The target was a 2'-5' RNA ligase family protein from Bacteroidota.

Target sequence: MNDAPLILTLMLDDASQQYFNQLRTAHFPPERNYLDAHLTLFHNLPAHEAQIVKDIEFAAINQTTMQLQIKAVKSIGSGVAFDIECMQLKQLHNYLQQLWQPWLIPQDKQKLWPHITIQNKVTHDAAMLLKAQLENDFESFEATGTGLALFEYRGGPWEFVREFKFGT

Starting nanobody, numbered sequentially along the chain: QVQLQESGGGLVQAGGSLRLSCAGSGRSLSTFTMAWFRQAPGKEREFVSSITSINNITVYRDSVKGRFTIARDNAANAVYLQMNSLKPEDTAVYYCAAQRNGSPEFYWGQGTQVTVSS

All structures and outcomes below came from computer prediction, and none was confirmed by experiment.

The first step made the change F106L in the binder's CDR3. The starting design had no reliable pose, so no contacts could be assigned to F106. The change was expected to enhance affinity greatly and was kept. L106 packed against the target's D125 and A126, which suggested that a branched aliphatic side chain fitted this helical surface better than an aromatic ring.

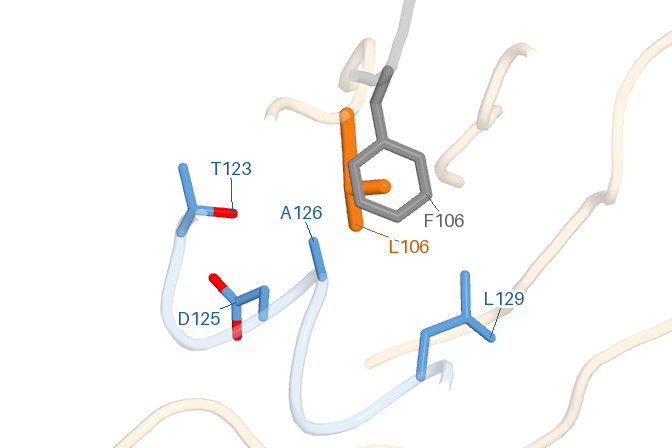
F106L beside target D125 and A126, with the old side chain in gray, the new one in orange and target residues in blue. Here and below, any dashes link polar atoms that lie close in one sampled model; the text goes by what most predictions agree on, which may be fewer bonds.

Next came S50Y+V59I+G102Q. In CDR2, S50 had grazed the target's L129 and Q133, and V59 had packed against its A132 and N136; G102 in CDR3 had lightly touched its A26, P29 and P30. The variant scored far below the best design so far and was dropped. No dependable pose remained. Every replacement added bulk, making crowding plausible, though no single change could be blamed.

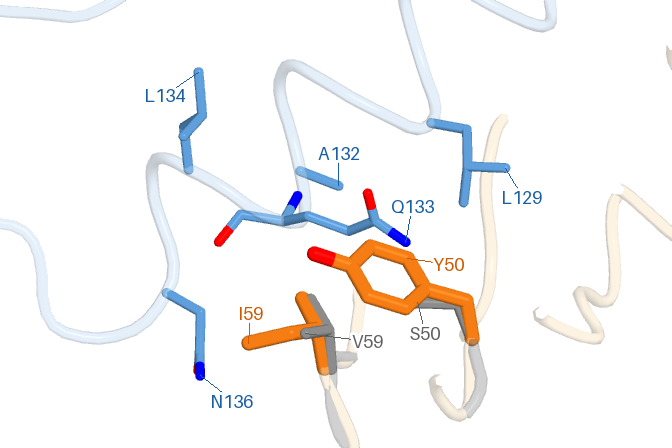
S50Y+V59I overlaid on the earlier pose, near target L129, A132, Q133 and N136.

R100K+S103A altered two CDR3 residues, neither of which had been in steady contact with the target. This pair scored above the best design so far and was carried forward. K100 still had no lasting contact, while A103 brushed the target's A126. So light a touch explained little; an effect on loop shape was possible.

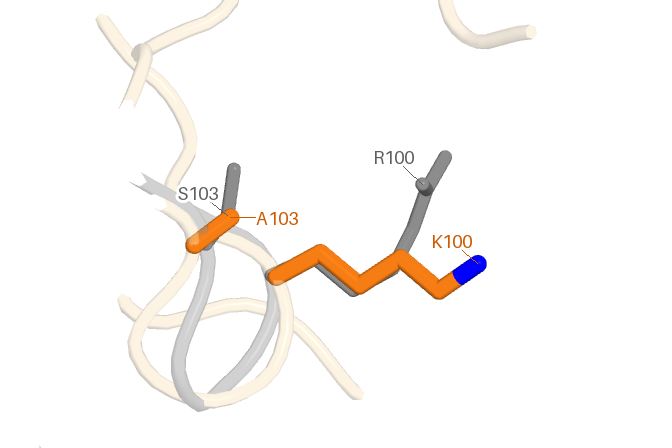
S103A and R100K, with no target residue close enough to be drawn.

The following step was T31E+N101L+P104A. T31 in CDR1 had no stable contact. In CDR3, N101 had grazed the target's A26, and P104 had packed against its V122 and hydrogen-bonded to its T123. Together the changes were expected to enhance affinity, and all were kept. L101 now packed against A26, and the binder's G102 gained a backbone-to-backbone hydrogen bond with that residue. A104 retained the V122 packing and the bond to the T123 backbone, though another bond to T123 was lost; E31 made no steady contact. Leucine's nonpolar surface may have seated the loop better, but its contribution was not isolated.

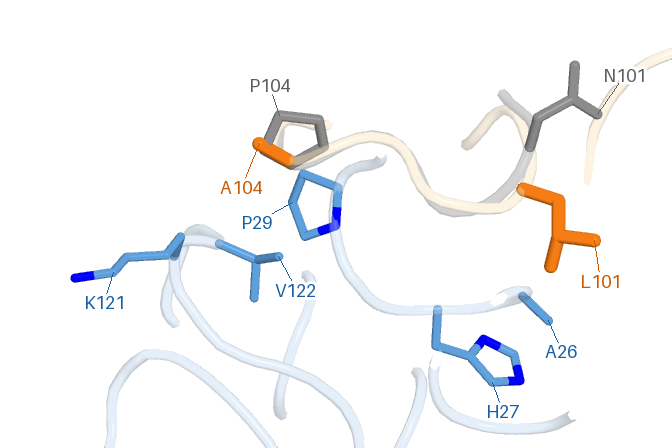
P104A and N101L near target A26, H27, P29 and V122.

In V59S+L106Y, the binder's V59 had been resting on the target's A132, Q133 and N136, and L106 on its D125 and A126. A large reduction in affinity was expected, and the pair was discarded. The model no longer placed the binder with confidence. Serine offered less packing surface and tyrosine put a ring back at 106, so either might have contributed.

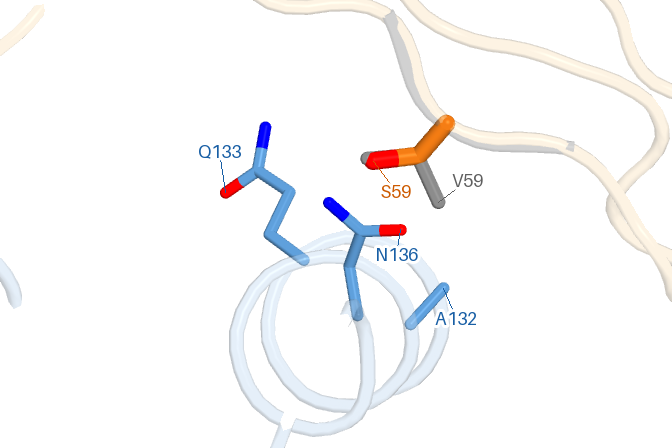
V59S overlaid on the earlier pose, beside target A132, Q133 and N136.

I57L exchanged a CDR2 residue that had only brushed the target's N136. It scored level with the best design so far, and isoleucine stayed. Leucine made the same faint contact, suggesting that branching mattered little at this edge of the interface.

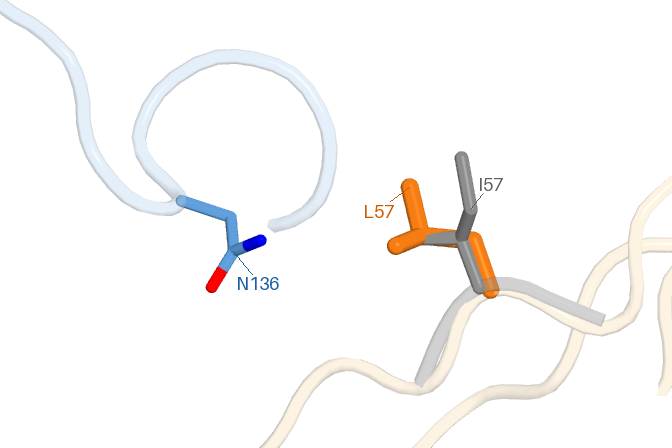
I57L beside target N136.

G102F added a ring to the CDR3 glycine whose backbone had bonded to the target's A26. This change was expected to reduce affinity sharply and was not kept. F102 packed against A26, but the hydrogen bond was gone. Glycine can adopt backbone angles that are unfavorable for other residues, and the loop may have needed that freedom to form the bond.

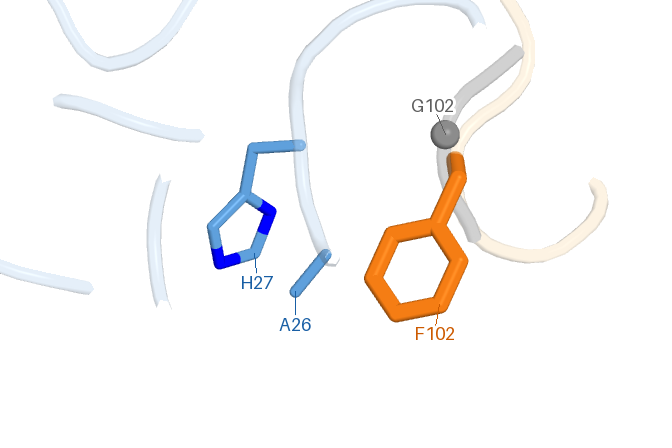
G102F near target A26 and H27.

With V59T, a hydroxyl replaced a methyl group on the binder's valine that packed against the target's A132, Q133 and N136. Predicted affinity was essentially unchanged, and valine was retained. T59 packed against A132 alone. Threonine closely resembles valine in shape, which perhaps preserved the most useful part of the contact.

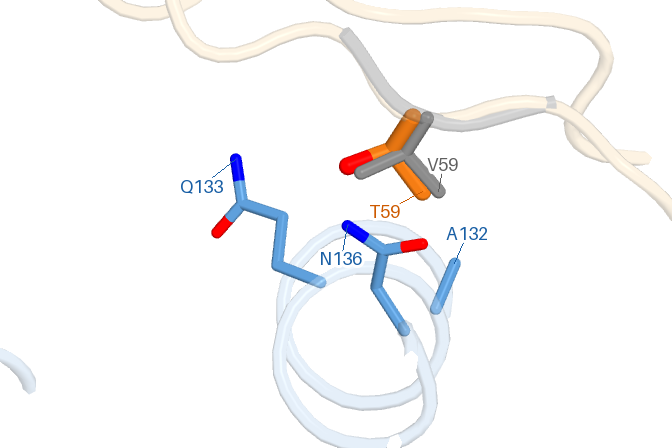
V59T beside target A132, Q133 and N136.

I57A shortened the CDR2 side chain that grazed the target's N136. The variant scored about the same as the best design so far and was not adopted. A57 had no steady contact, implying that the touch on N136 had contributed little.

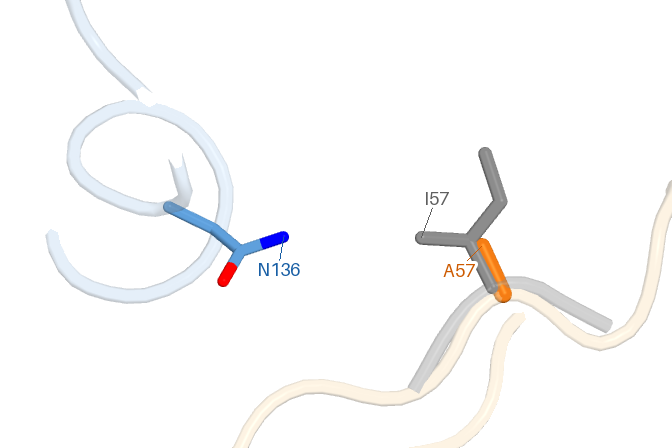
I57A near target N136.

I57D+G102R introduced charges at the binder's I57, in light contact with the target's N136, and at G102, bonded to the backbone of its A26. The pair was expected to reduce affinity and was set aside. D57 made no lasting contact, and R102 packed against the target's A26 and P30 without the hydrogen bond. Given the earlier tolerance at 57, losing glycine seemed the likelier cause, although aspartate was not tested alone.

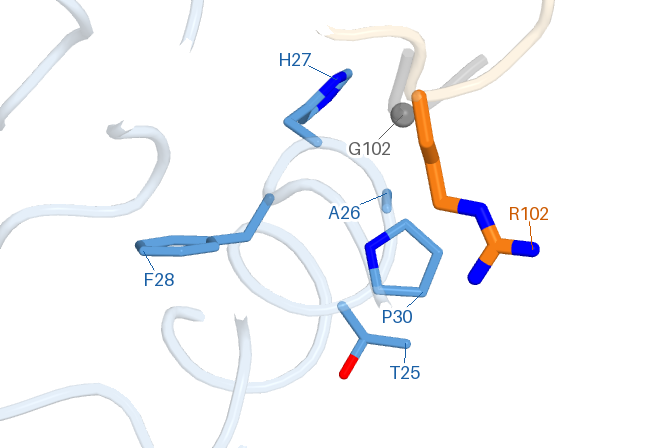
G102R near target A26, H27, F28 and P30.

A35M+V59W followed. A35, at the end of CDR1, had lightly touched the target's L129, while V59 had packed against its A132, Q133 and N136. The result scored far below the best design so far, which stood. No reliable pose emerged. Both replacements were much larger and faced the same target helix, so either could have kept the binder from settling against it.

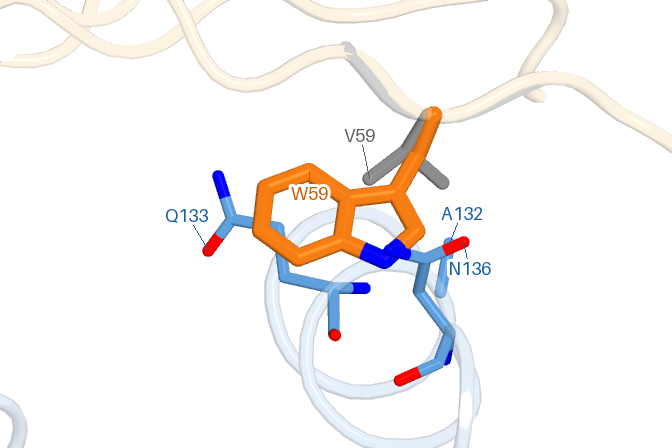
V59W overlaid on the earlier pose, beside target A132, Q133 and N136.

Another step combined S50I+Q99Y+A104I. The binder's S50 had brushed the target's L129 and Q133, Q99 in CDR3 had packed against L129, and A104 had packed against V122 and bonded to the T123 backbone. Affinity was expected to fall steeply, and none of the changes was kept. The binder's position became uncertain. There may have been too little room for added hydrophobic bulk, but the changes could not be judged separately.

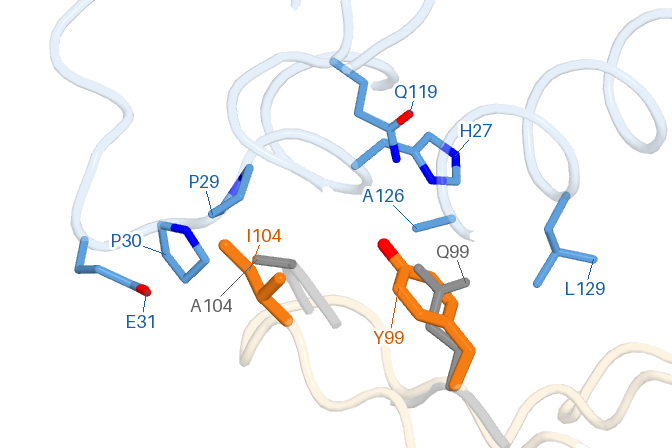
Q99Y and A104I overlaid on the earlier pose, near target P29, A126 and L129.

S50L+E105T+L106F changed the same CDR2 serine near the target's L129 and Q133, along with E105, which packed against its T123, and L106, which packed against its D125 and A126. This variant scored far below the best design so far and was abandoned. It lacked a dependable pose. Restoring phenylalanine undid the gainful first change, making it a natural suspect, although the other replacements may have added to the loss.

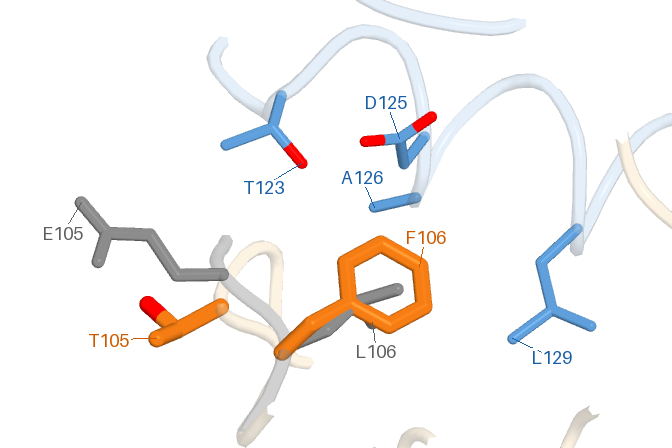
L106F and E105T overlaid on the earlier pose, near target T123, D125 and A126.

E31T+N56D+A104P restored two starting residues and added an acid in CDR2. The binder's E31 and N56 had no steady contacts, whereas A104 lay against the target's V122 and bonded to its T123 backbone. The combination was expected to reduce affinity and was dropped. P104 made the same contacts as alanine, and T31 and D56 made no lasting ones, so the contacts did not explain the loss. Loop stiffness or the altered charges might have mattered.

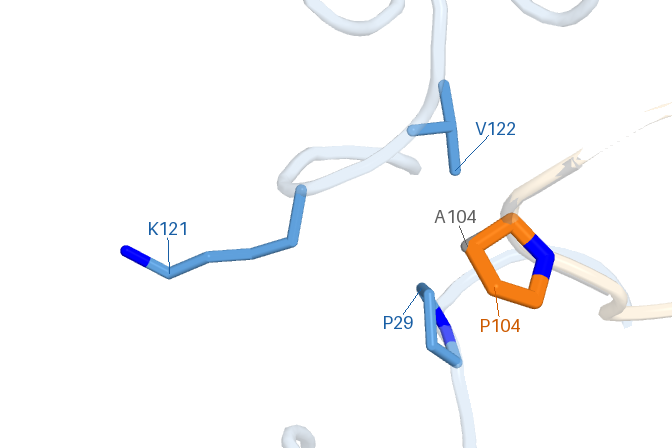
A104P near target P29, K121 and V122.

G102K placed a long, basic side chain where the binder's glycine had bonded to the target's A26. It scored below the best design so far, so glycine stayed. K102 packed against the target's A26 and P30 but lost the backbone bond. As with phenylalanine and arginine, side-chain packing apparently failed to make up for the backbone geometry that glycine allowed.

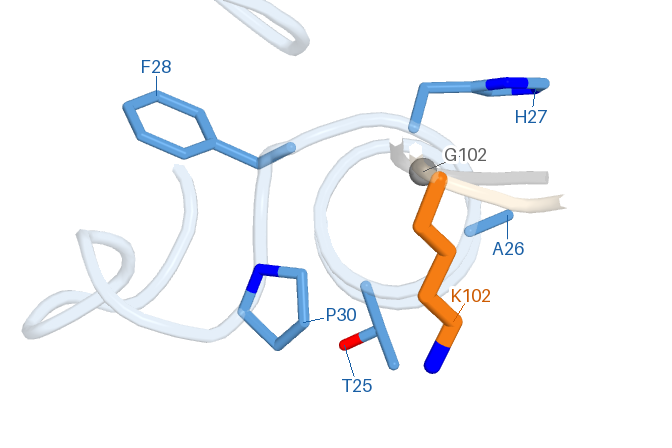
G102K near target A26, H27, F28 and P30.

T52N changed a CDR2 residue in glancing contact with the target's Q133. No appreciable shift in affinity was expected, and threonine remained. N52 touched Q133 just as lightly, so either small polar side chain seemed adequate here.

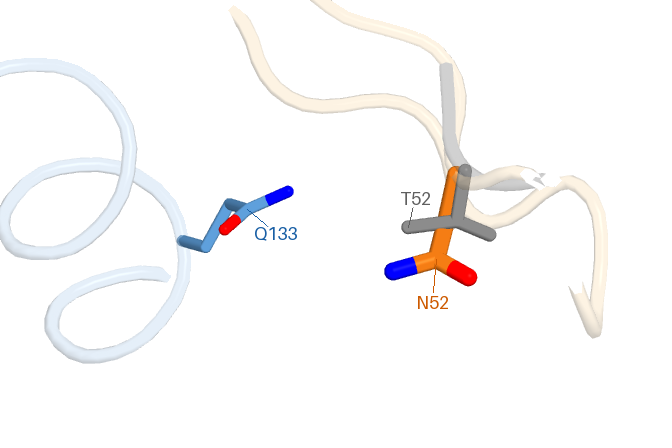
T52N beside target Q133.

A35L enlarged the CDR1 alanine that grazed the target's L129. The change was expected to reduce affinity greatly and was discarded. The model found no reliable pose. Because leucine alone had this effect, and the methionine variant had fared similarly, the light contact probably marked a tight space with little room to fill.

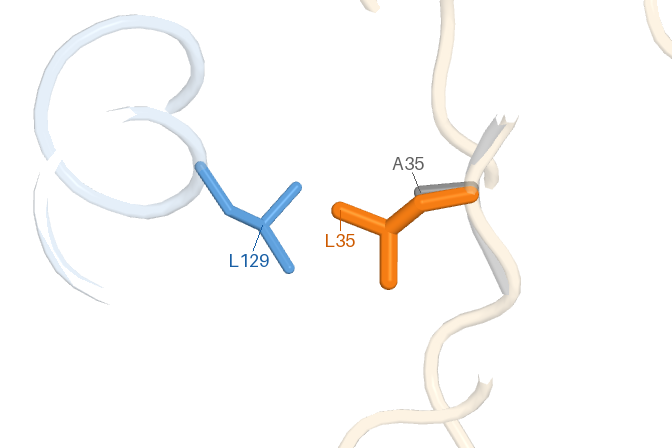
A35L overlaid on the earlier pose, beside target L129.

The best design overall carried T31E+R100K+N101L+S103A+P104A+F106L. It scored far above the starting nanobody and had a confidently predicted interface.

Its sequence: QVQLQESGGGLVQAGGSLRLSCAGSGRSLSEFTMAWFRQAPGKEREFVSSITSINNITVYRDSVKGRFTIARDNAANAVYLQMNSLKPEDTAVYYCAAQKLGAAELYWGQGTQVTVSS

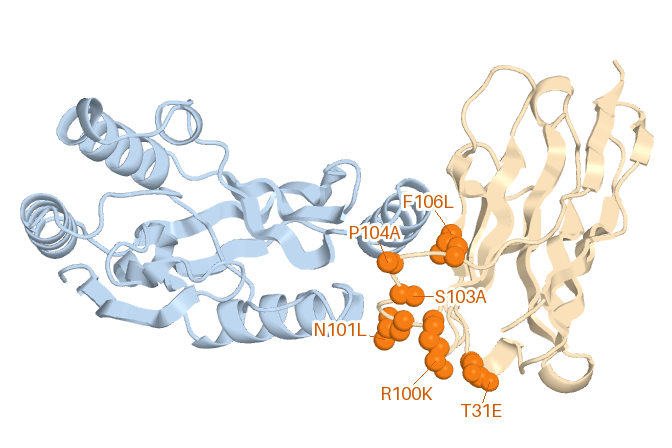
The whole final complex, with the target pale blue, the binder pale orange and side chains that differ from the start as orange spheres.

The predictions favored a binder that covered the target's helix from D125 to Q133 while CDR3 reached A26, V122 and T123. The framework supplied much of the helix contact, though it was never varied: F37 packed against the target's D125 and M128, F47 against L129 and A132, and W108 against D125, which also formed a salt bridge with the binder's R45.

In CDR3, the clearest predicted preferences were aliphatic leucine at 106, against the target's D125 and A126, and glycine at 102, bonding to the A26 backbone. Leucine at 101 and alanine at 104 suited the target's A26 and V122, though their support came only from combined changes, while the binder's Q99 and E105 packed against L129 and T123. In CDR2, compact valine or threonine served at 59, and the peripheral positions 52 and 57 tolerated conservative changes.

The predictions argued against an aromatic ring at 106, replacing glycine at 102, and bulk at 35. Large residues at 50 and 59 also looked unfavorable, although they were only tried alongside other changes.